# Fitting a helical minibinder to a DUF2268 domain-containing protein

How can a small protein cover a surface that mixes oily side chains with polar and charged ones? Burying the oily groups is generally favourable, but polar groups stripped of water need new partners. That is the problem posed by this largely helical site on a DUF2268 domain-containing protein from Virgibacillus.

Target sequence: MGSIPGYILIMIDPNEKNLPKLNACIAHEFHHNVLFHNTNWNFMTDITVGRYLAIEGLAESFAASMFGEEHIGPWVTGVQGADLETARRIISKSLDVRGFMEVRKYIFGEHPMMPETQDFGMPFCGGYAVGYHAVQAYLRKPGISIEKATITDGDEIIKASGYIEN

Starting minibinder, 73 residues: SKKLKALAKTVRDFIKATNKLIDRLEKEEEELKKEEDTDETKKLKKFIKDMKKKAKKLAKSLEKFLKELEEED

Predicted complex (target, then binder):
Amino acid sequence: MGSIPGYILIMIDPNEKNLPKLNACIAHEFHHNVLFHNTNWNFMTDITVGRYLAIEGLAESFAASMFGEEHIGPWVTGVQGADLETARRIISKSLDVRGFMEVRKYIFGEHPMMPETQDFGMPFCGGYAVGYHAVQAYLRKPGISIEKATITDGDEIIKASGYIEN
Amino acid sequence: SKKLKALAKTVRDFIKATNKLIDRLEKEEEELKKEEDTDETKKLKKFIKDMKKKAKKLAKSLEKFLKELEEED
Repeated sequence: MGSIPGYILIMIDPNEKNLPKLNACIAHEFHHNVLFHNTNWNFMTDITVGRYLAIEGLAESFAASMFGEEHIGPWVTGVQGADLETARRIISKSLDVRGFMEVRKYIFGEHPMMPETQDFGMPFCGGYAVGYHAVQAYLRKPGISIEKATITDGDEIIKASGYIEN
Repeated sequence: SKKLKALAKTVRDFIKATNKLIDRLEKEEEELKKEEDTDETKKLKKFIKDMKKKAKKLAKSLEKFLKELEEED
């Protein structure tokens, strides 16, 4: 999922099952749009696994805050149990990996259409799910609104969450 | 059609949620006025102001889209 500042692009098959998730998806991309408008990053050189986790986890947490956890994307809800723990363990050793294309391998894991695109056993969407849970753990701390979390350094969010390194 | 009516309801729900977000952001801005101006509170105020501006623009776009959907139904 991605967005360009000032624009939100959504593709969906409209049916009764997907329409409630459409709103959460729009909210997710809206958060990206606002964050990136207020950030002066070079994503090709400045992004790490930890920071990408925070970016995606914040957007999905924002979506959950607007529309409920039951409507957030299957990329989070579909990664549970042993797969989530495997993803967490891989992420815990790789937070400082840099490079937009390399980082995305940790976030999206093994793609069903291209199973040889990763070589370290990351479940599909594993890093995306880990990011959501890490940000949720951070948000449970008292005195932290999602807006305050959003302006906080992503590495700081992940570290203070206690989810990844514990 | 039936699918257009379901989409229109979905858009109305989003507009309602966006208006609730705007209200929450305005309350957060008011609470921040009570705090001392630090670099952190200035950054947060600026972010909230921009998010609110973009949320209002999104709500307007969705209201226009909803009107077009209802005219085709």

Nothing here rests on a binding measurement; every structure and outcome is computed. Each round makes its swaps in the best binder so far, called the working design, and is judged against it.

## Round 1: Leu21→Phe, Arg24→Pro, Leu25→Pro, Leu58→Val

In binder helix 1, Leu21 touches target Phe62, while Arg24 forms a salt bridge to target Glu147 and Leu25 rests against it. In helix 2, Leu58 meets target Phe30. What is the verdict on these swaps?

Result: Predicted to be highly detrimental. No reliable binding arrangement emerges. Adjacent prolines probably disrupt helix 1, though their effect is not isolated.

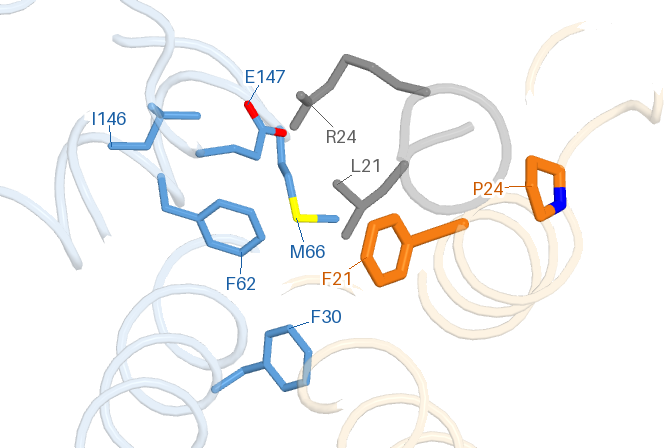
Leu21→Phe and Arg24→Pro, with old side chains gray, new ones orange, and target residues including Phe62 and Glu147 blue. The close-ups each come from a single predicted structure, whose polar contacts are dashed; the text goes by what most predictions agree on, which may be fewer bonds.

## Round 2: Leu44→Gly

Leu44, in binder helix 2, lies against target Glu147, Lys148 and Ile151. How would you summarise the consequence of glycine here?

Result: Sharply reduced predicted binding. The binder cannot be placed with confidence. Glycine removes the side chain and favours flexibility, so both packing and helix stability may suffer.

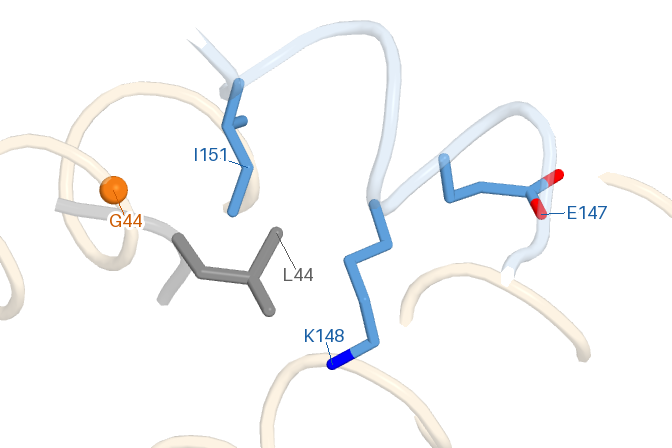
Leu44→Gly beside target Glu147, Lys148 and Ile151.

## Round 3: Lys54→Trp

Lys54, in binder helix 2, lies across target Phe30, Val34 and His37, hydrogen bonding to the histidine. Would tryptophan make a stronger or weaker binder?

Result: Neither; predicted binding is comparable, and lysine stays. Tryptophan covers the same residues without the hydrogen bond, and binder Lys43 and Asp50 also lose hydrogen bonds. New packing elsewhere may compensate.

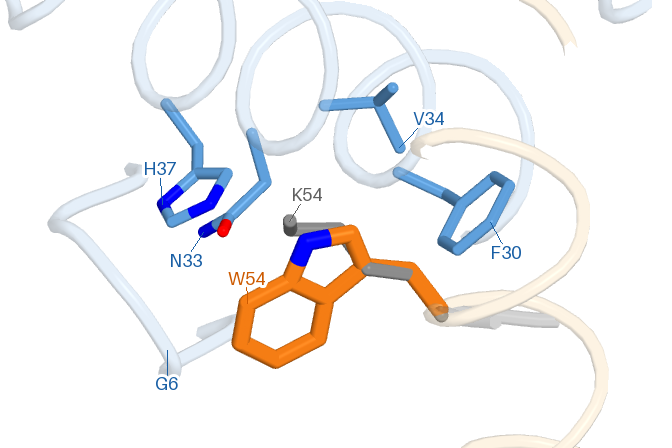
Lys54→Trp beside target Phe30, Val34 and His37.

## Round 4: Thr10→Val, Leu25→Lys, Glu28→Gln, Lys43→Trp

Binder Thr10 makes a backbone hydrogen bond with target Asn23, and Leu25 touches target Glu147. Binder Glu28 and Lys43 hydrogen bond to target Ser145 and the Ile151 backbone, respectively. Would binding be better or worse?

Result: Much worse, by prediction. Binder Val10 reaches target Leu19, Lys25 and Gln28 both engage target Glu147, and Trp43 packs without the hydrogen bond. Binder Arg24 loses its salt bridge, suggesting that the new lysine competes with it.

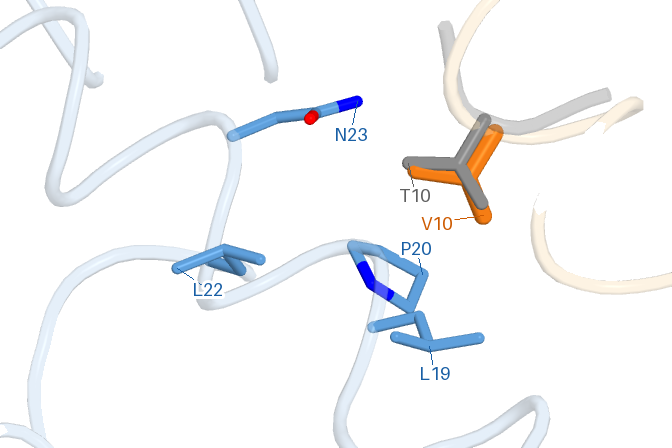
Thr10→Val near target Leu19 and Asn23.

## Round 5: Phe47→Lys

Phe47, in binder helix 2, sits among target Val34, Asn38, Glu147, Thr150 and Ile151. Would you expect lysine to destabilise the complex?

Result: Yes, the complex is predicted to be severely destabilised. No dependable placement is found, plausibly because this partly oily hollow is a costly place to bury a charge.

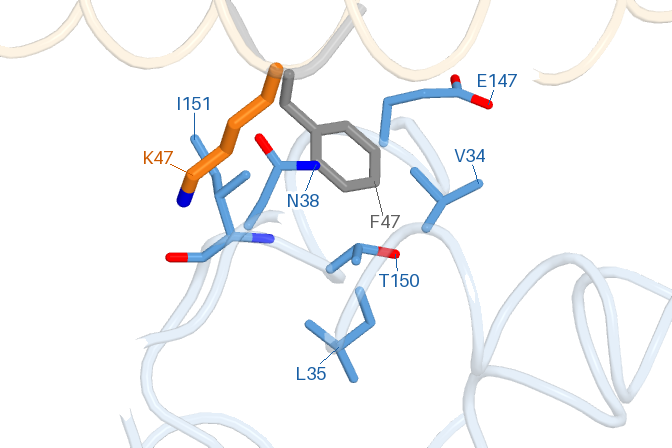
Phe47→Lys, overlaid on the earlier design's pose, among target Val34, Asn38, Glu147 and Ile151.

## Round 6: Glu28→Gln

Glu28, in binder helix 1, hydrogen bonds to target Ser145 and lies near target Glu147. What is the verdict on glutamine alone?

Result: Beneficial in the prediction, and Gln28 joins the working design. It hydrogen bonds to target Glu147 instead of Ser145. The neutral amide probably turns repulsion between two acids into attraction.

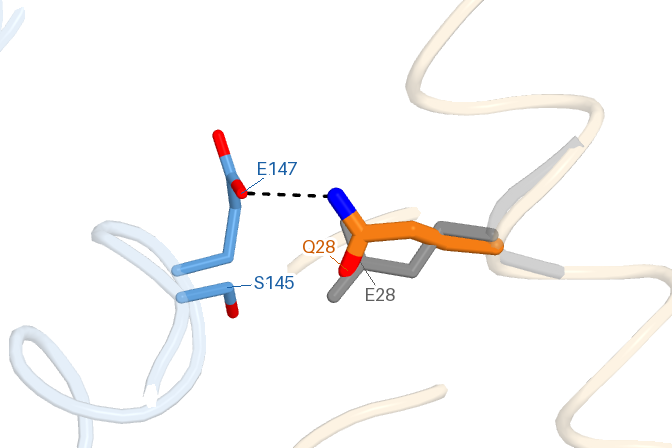
Glu28→Gln beside target Ser145 and Glu147.

## Round 7: Leu32→Val

Leu32, in binder helix 1, has no lasting contact with the target. What does valine do to binding?

Result: Predicted binding is reduced. Valine also stays off the interface, and binder Gln28 gains a hydrogen bond to target Ser145, so contacts do not explain the loss. Valine's weaker preference for helices might.

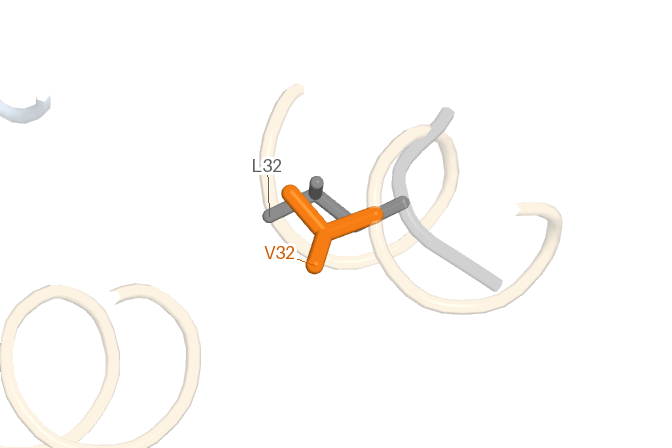
Leu32→Val, with no target residue near enough to draw.

## Round 8: Ala6→Met

Ala6, early in binder helix 1, grazes target Leu19. Would you call the methionine variant stronger or weaker?

Result: Neither; it is modelled as comparable and is not kept. Methionine reaches target Asn15 and Leu19, but contact at this edge seems to add little.

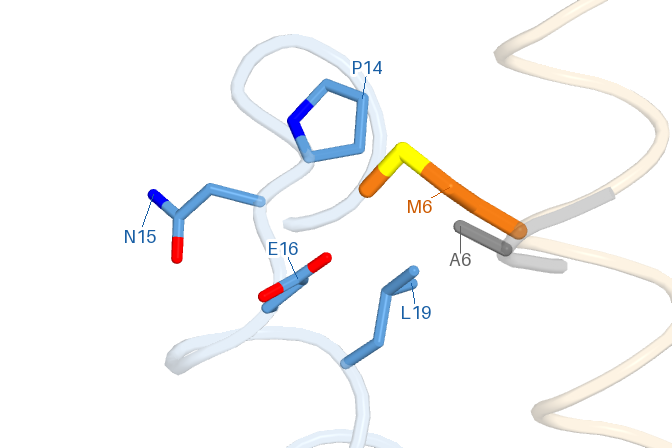
Ala6→Met near target Asn15, Glu16 and Leu19.

## Round 9: Ala6→Met, Phe14→Leu, Leu21→Phe, Phe47→Leu

Binder Phe14, in helix 1, contacts target Asn23, Ile26 and Phe67. Binder Ala6, Leu21 and Phe47 face target Leu19, Phe62 and the Ile151 hollow, respectively. Would this variant bind better or worse?

Result: Neither; predicted binding is similar, and the working design stands. Binder Leu14 keeps its predecessor's partners and Leu47 keeps most, while Met6 gains target Glu16 and Phe21 gains target Phe30. Exchanges among oily residues appear tolerable here, although effects could cancel.

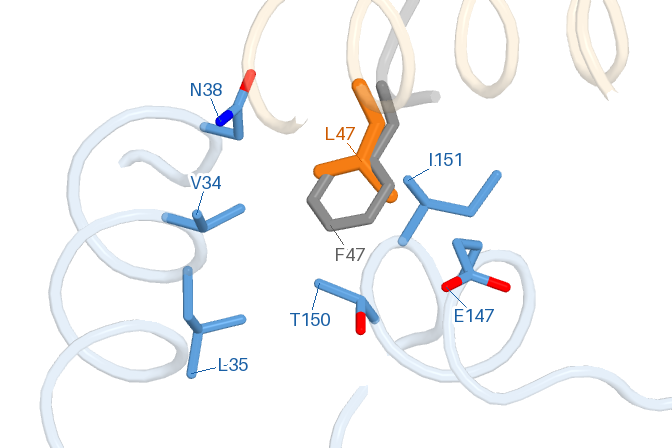
Phe47→Leu among target Val34, Asn38, Glu147 and Ile151.

## Round 10: Asp50→Thr, Lys54→Asn, Ala55→Thr, Leu58→Tyr

Along binder helix 2, Asp50 hydrogen bonds to target His37 and Asn38, and Lys54 to the same histidine. Binder Ala55 brushes target Phe30, which Leu58 contacts more fully. Would these swaps destabilise the complex?

Result: Yes, it is predicted to be less stable. Binder Tyr58 adds target Ile26, but Thr50 and Asn54 make none of the old hydrogen bonds. Losing those links may outweigh the gains.

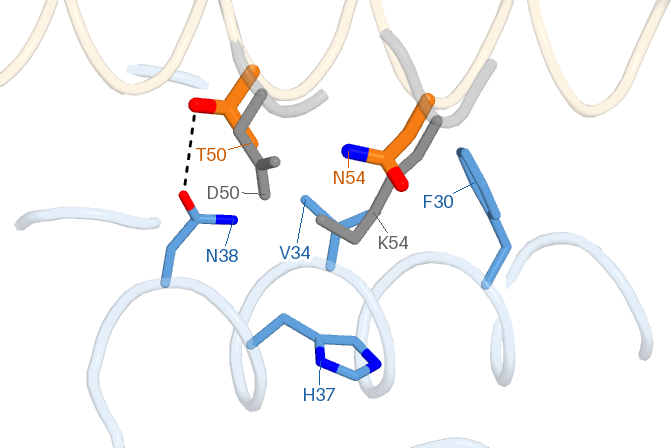
Lys54→Asn and Asp50→Thr beside target Phe30, Val34, His37 and Asn38.

## Round 11: Arg24→Ala

Binder Arg24 pairs its positive charge with target Glu147. What is the verdict on alanine?

Result: Strongly detrimental, as computed. No convincing complex forms. With only this residue changed, the salt bridge looks like an important anchor.

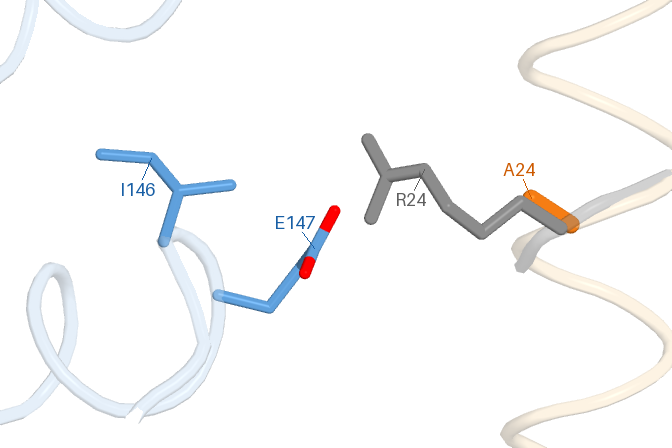
Arg24→Ala near target Ile146 and Glu147.

## Round 12: Thr10→Leu, Phe14→Leu, Leu21→Phe, Lys43→Arg

Binder Thr10 and Phe14 both meet target Asn23, Leu21 touches target Phe62, and Lys43 bonds to the backbone of target Ile151. How would you sum up the effect?

Result: Greatly reduced predicted binding. The old contacts survive, binder Leu10 adds target Leu19, and binder Ile48 leaves target Glu147. These modest shifts do not explain so large a loss.

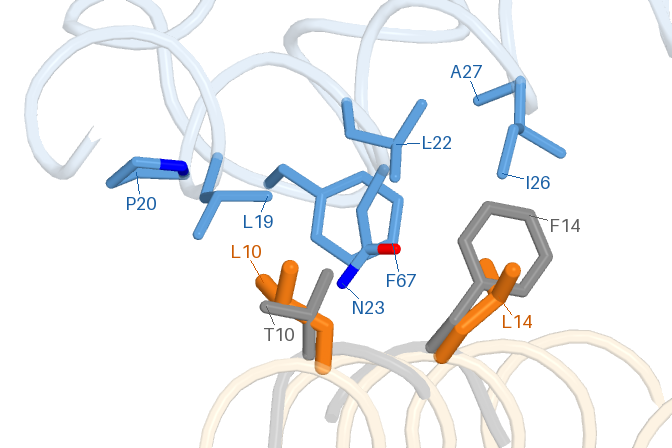
Phe14→Leu and Thr10→Leu near target Leu19, Asn23, Ile26 and Phe67.

## Round 13: Lys43→Arg, Leu44→Phe, Phe47→Leu, Lys54→Arg

Binder Lys43, Leu44 and Phe47 gather around target Ile151, while Lys54 bonds to target His37. Would these swaps give a stronger or weaker binder?

Result: Stronger, by prediction, and all four enter the working design. Phe44 covers target Glu147, Lys148 and Ile151, Leu47 occupies the hollow, and Arg54 keeps the histidine bond, though Arg43 makes little contact. Binder Arg24 and Gln28 gain hydrogen bonds to target Ser65 and Ser145, respectively. Relocating the aromatic ring may seat the helices better, but no single swap can take the credit.

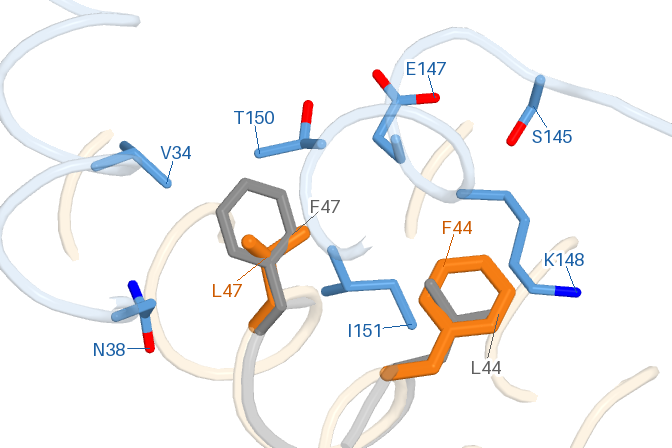
Phe47→Leu and Leu44→Phe beside target Val34, Glu147, Lys148 and Ile151.

## Round 14: Thr18→Glu, Arg24→Lys, Leu25→Gly, Arg43→Gln

Binder Arg24 and Leu25 engage target Glu147, while Thr18 and Arg43 skim target Met66 and Ile151, respectively. Would binding be better or worse?

Result: Far worse in the modelling, with no trustworthy placement. Lysine keeps the charge but lacks arginine's reach, and glycine may loosen the helix; either could contribute.

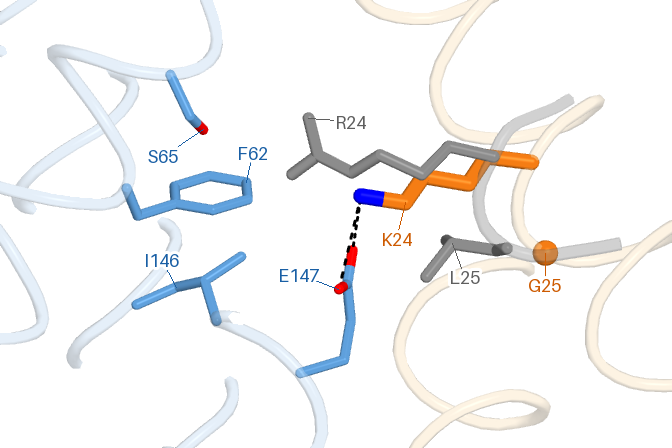
Arg24→Lys and Leu25→Gly near target Phe62, Ser65 and Glu147.

## Round 15: Arg24→Met, Glu40→Gln, Ala55→Val, Leu58→Tyr

Binder Arg24 and Glu40, the latter in helix 2, form salt bridges with target Glu147 and Lys148, respectively. Binder Ala55 and Leu58 face target Phe30. Would you expect destabilisation?

Result: Yes, a large predicted loss of stability. The binder's position becomes uncertain, perhaps because neutral replacements can form neither salt bridge.

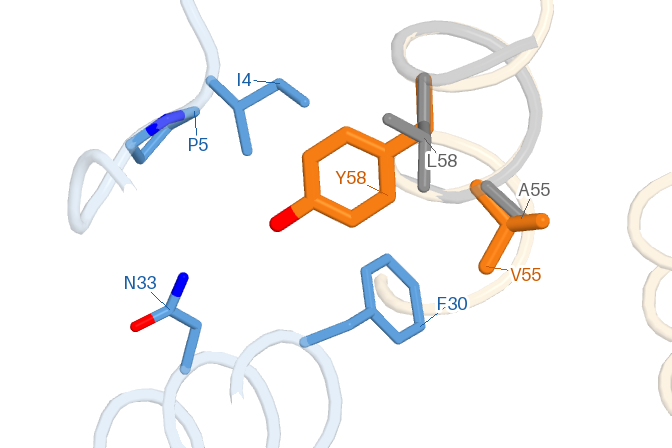
Leu58→Tyr and Ala55→Val, overlaid on the earlier design's pose, near target Phe30 and Asn33.

## Round 16: Arg24→Asn

Binder Arg24 links target Ser65 and Glu147. What is the verdict on asparagine?

Result: Predicted to be detrimental. The complex persists, but Asn24 makes no lasting contact and binder Gln28 loses its bond to target Ser145. A short, neutral side chain apparently cannot do arginine's job.

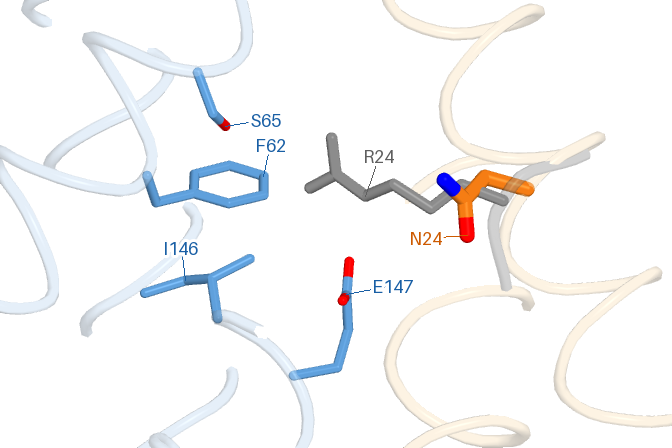
Arg24→Asn near target Ser65 and Glu147.

## Round 17: Asp13→Gln, Arg24→Tyr, Asp50→Asn, Arg54→Gln

Binder Asp13 lightly contacts target Asn23 and Phe67. Binder Arg24, Asp50 and Arg54 make polar links to target Glu147, Asn38 and His37, respectively. What is the consequence for binding?

Result: A steep predicted reduction, with no clear binding arrangement. Losing Arg24 is a likely contributor, though three other charges disappear with it.

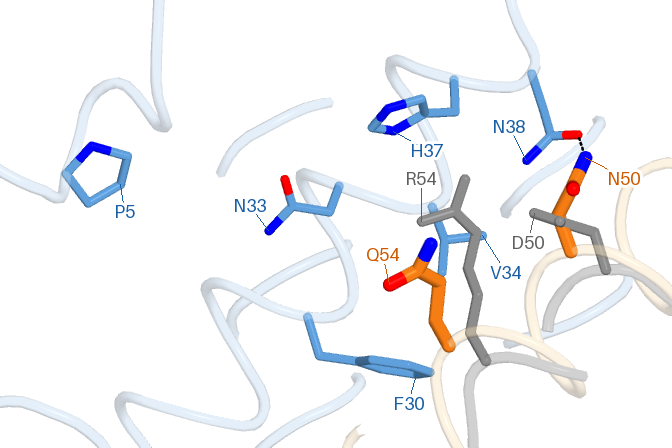
Arg54→Gln and Asp50→Asn near target Phe30, His37 and Asn38.

## Round 18: Ile48→Leu

Ile48, in binder helix 2, leans on target Glu147. Would leucine make the binder stronger or weaker?

Result: Neither; expected binding is comparable, and isoleucine stays. Leucine makes the same contact, suggesting that branching matters little here.

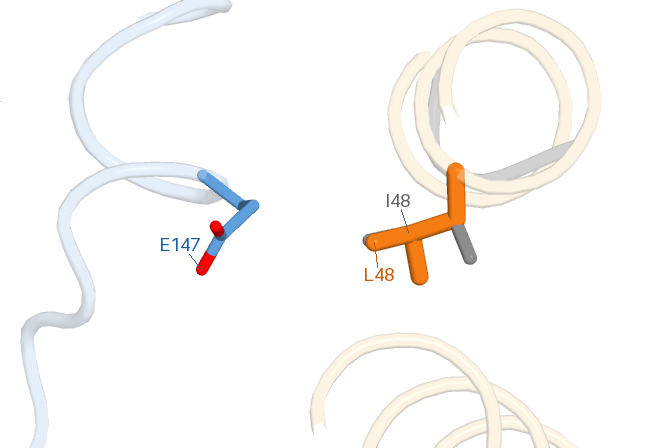
Ile48→Leu beside target Glu147.

## Round 19: Leu21→Ala, Arg43→His, Phe44→Leu, Leu47→Phe

Binder Leu21 rests on target Phe62 and Met66. Binder Phe44 and Leu47 press against target Ile151, which Arg43 only brushes. Would binding be better or worse?

Result: Much worse, according to the prediction. Binder His43, Leu44 and Phe47 all contact target Ile151, but Ala21 loses touch with the target, and the hydrogen bonds to target Ser65 and Ser145 vanish. A gap at position 21 may compound the reversal of earlier swaps.

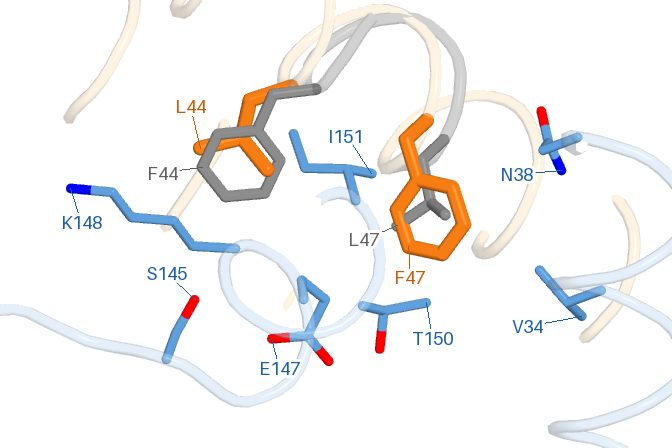
Leu47→Phe and Phe44→Leu beside target Val34, Glu147, Lys148 and Ile151.

## The final design and what this target wants

The best design comes from round 13 and carries Glu28→Gln, Lys43→Arg, Leu44→Phe, Phe47→Leu and Lys54→Arg. It is predicted to bind far better than the start, with a confidently modelled interface.

Final sequence: SKKLKALAKTVRDFIKATNKLIDRLEKQEEELKKEEDTDETKRFKKLIKDMKKRAKKLAKSLEKFLKELEEED

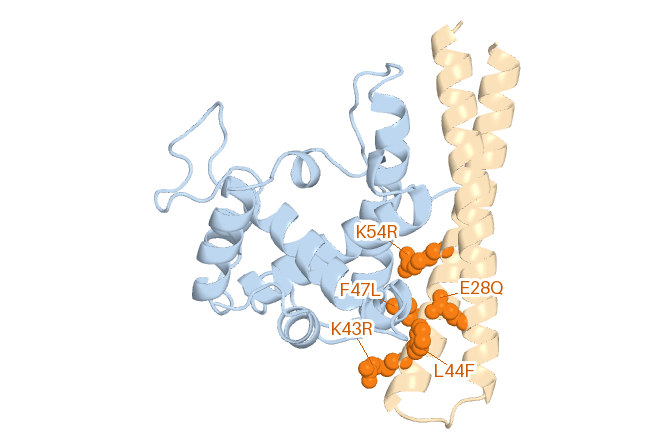
The final complex, with the target pale blue, the binder pale orange, and side chains that differ from the start as orange spheres.

The predictions favour a binder organised around target Glu147, with arginine at binder position 24 for a salt bridge and glutamine at 28 for a hydrogen bond without repulsion. Every variant lacking Arg24 fares worse.

They also favour substantial oily side chains at binder positions 44 and 47 against target Ile151, phenylalanine and leucine in the best design. Binder Phe14, Leu21, Met51 and Leu58 cover the target's aromatic surface of Phe30, Phe62 and Phe67, while binder Asp50 and Arg54 supply polar partners for target Asn38 and His37, although their individual contributions are less certain.

The modelled losses argue against glycine or proline in the contact helices, lysine at binder position 47, an acid at 28 and valine at 32. Extra contact alone, as at position 6, need not improve predicted binding.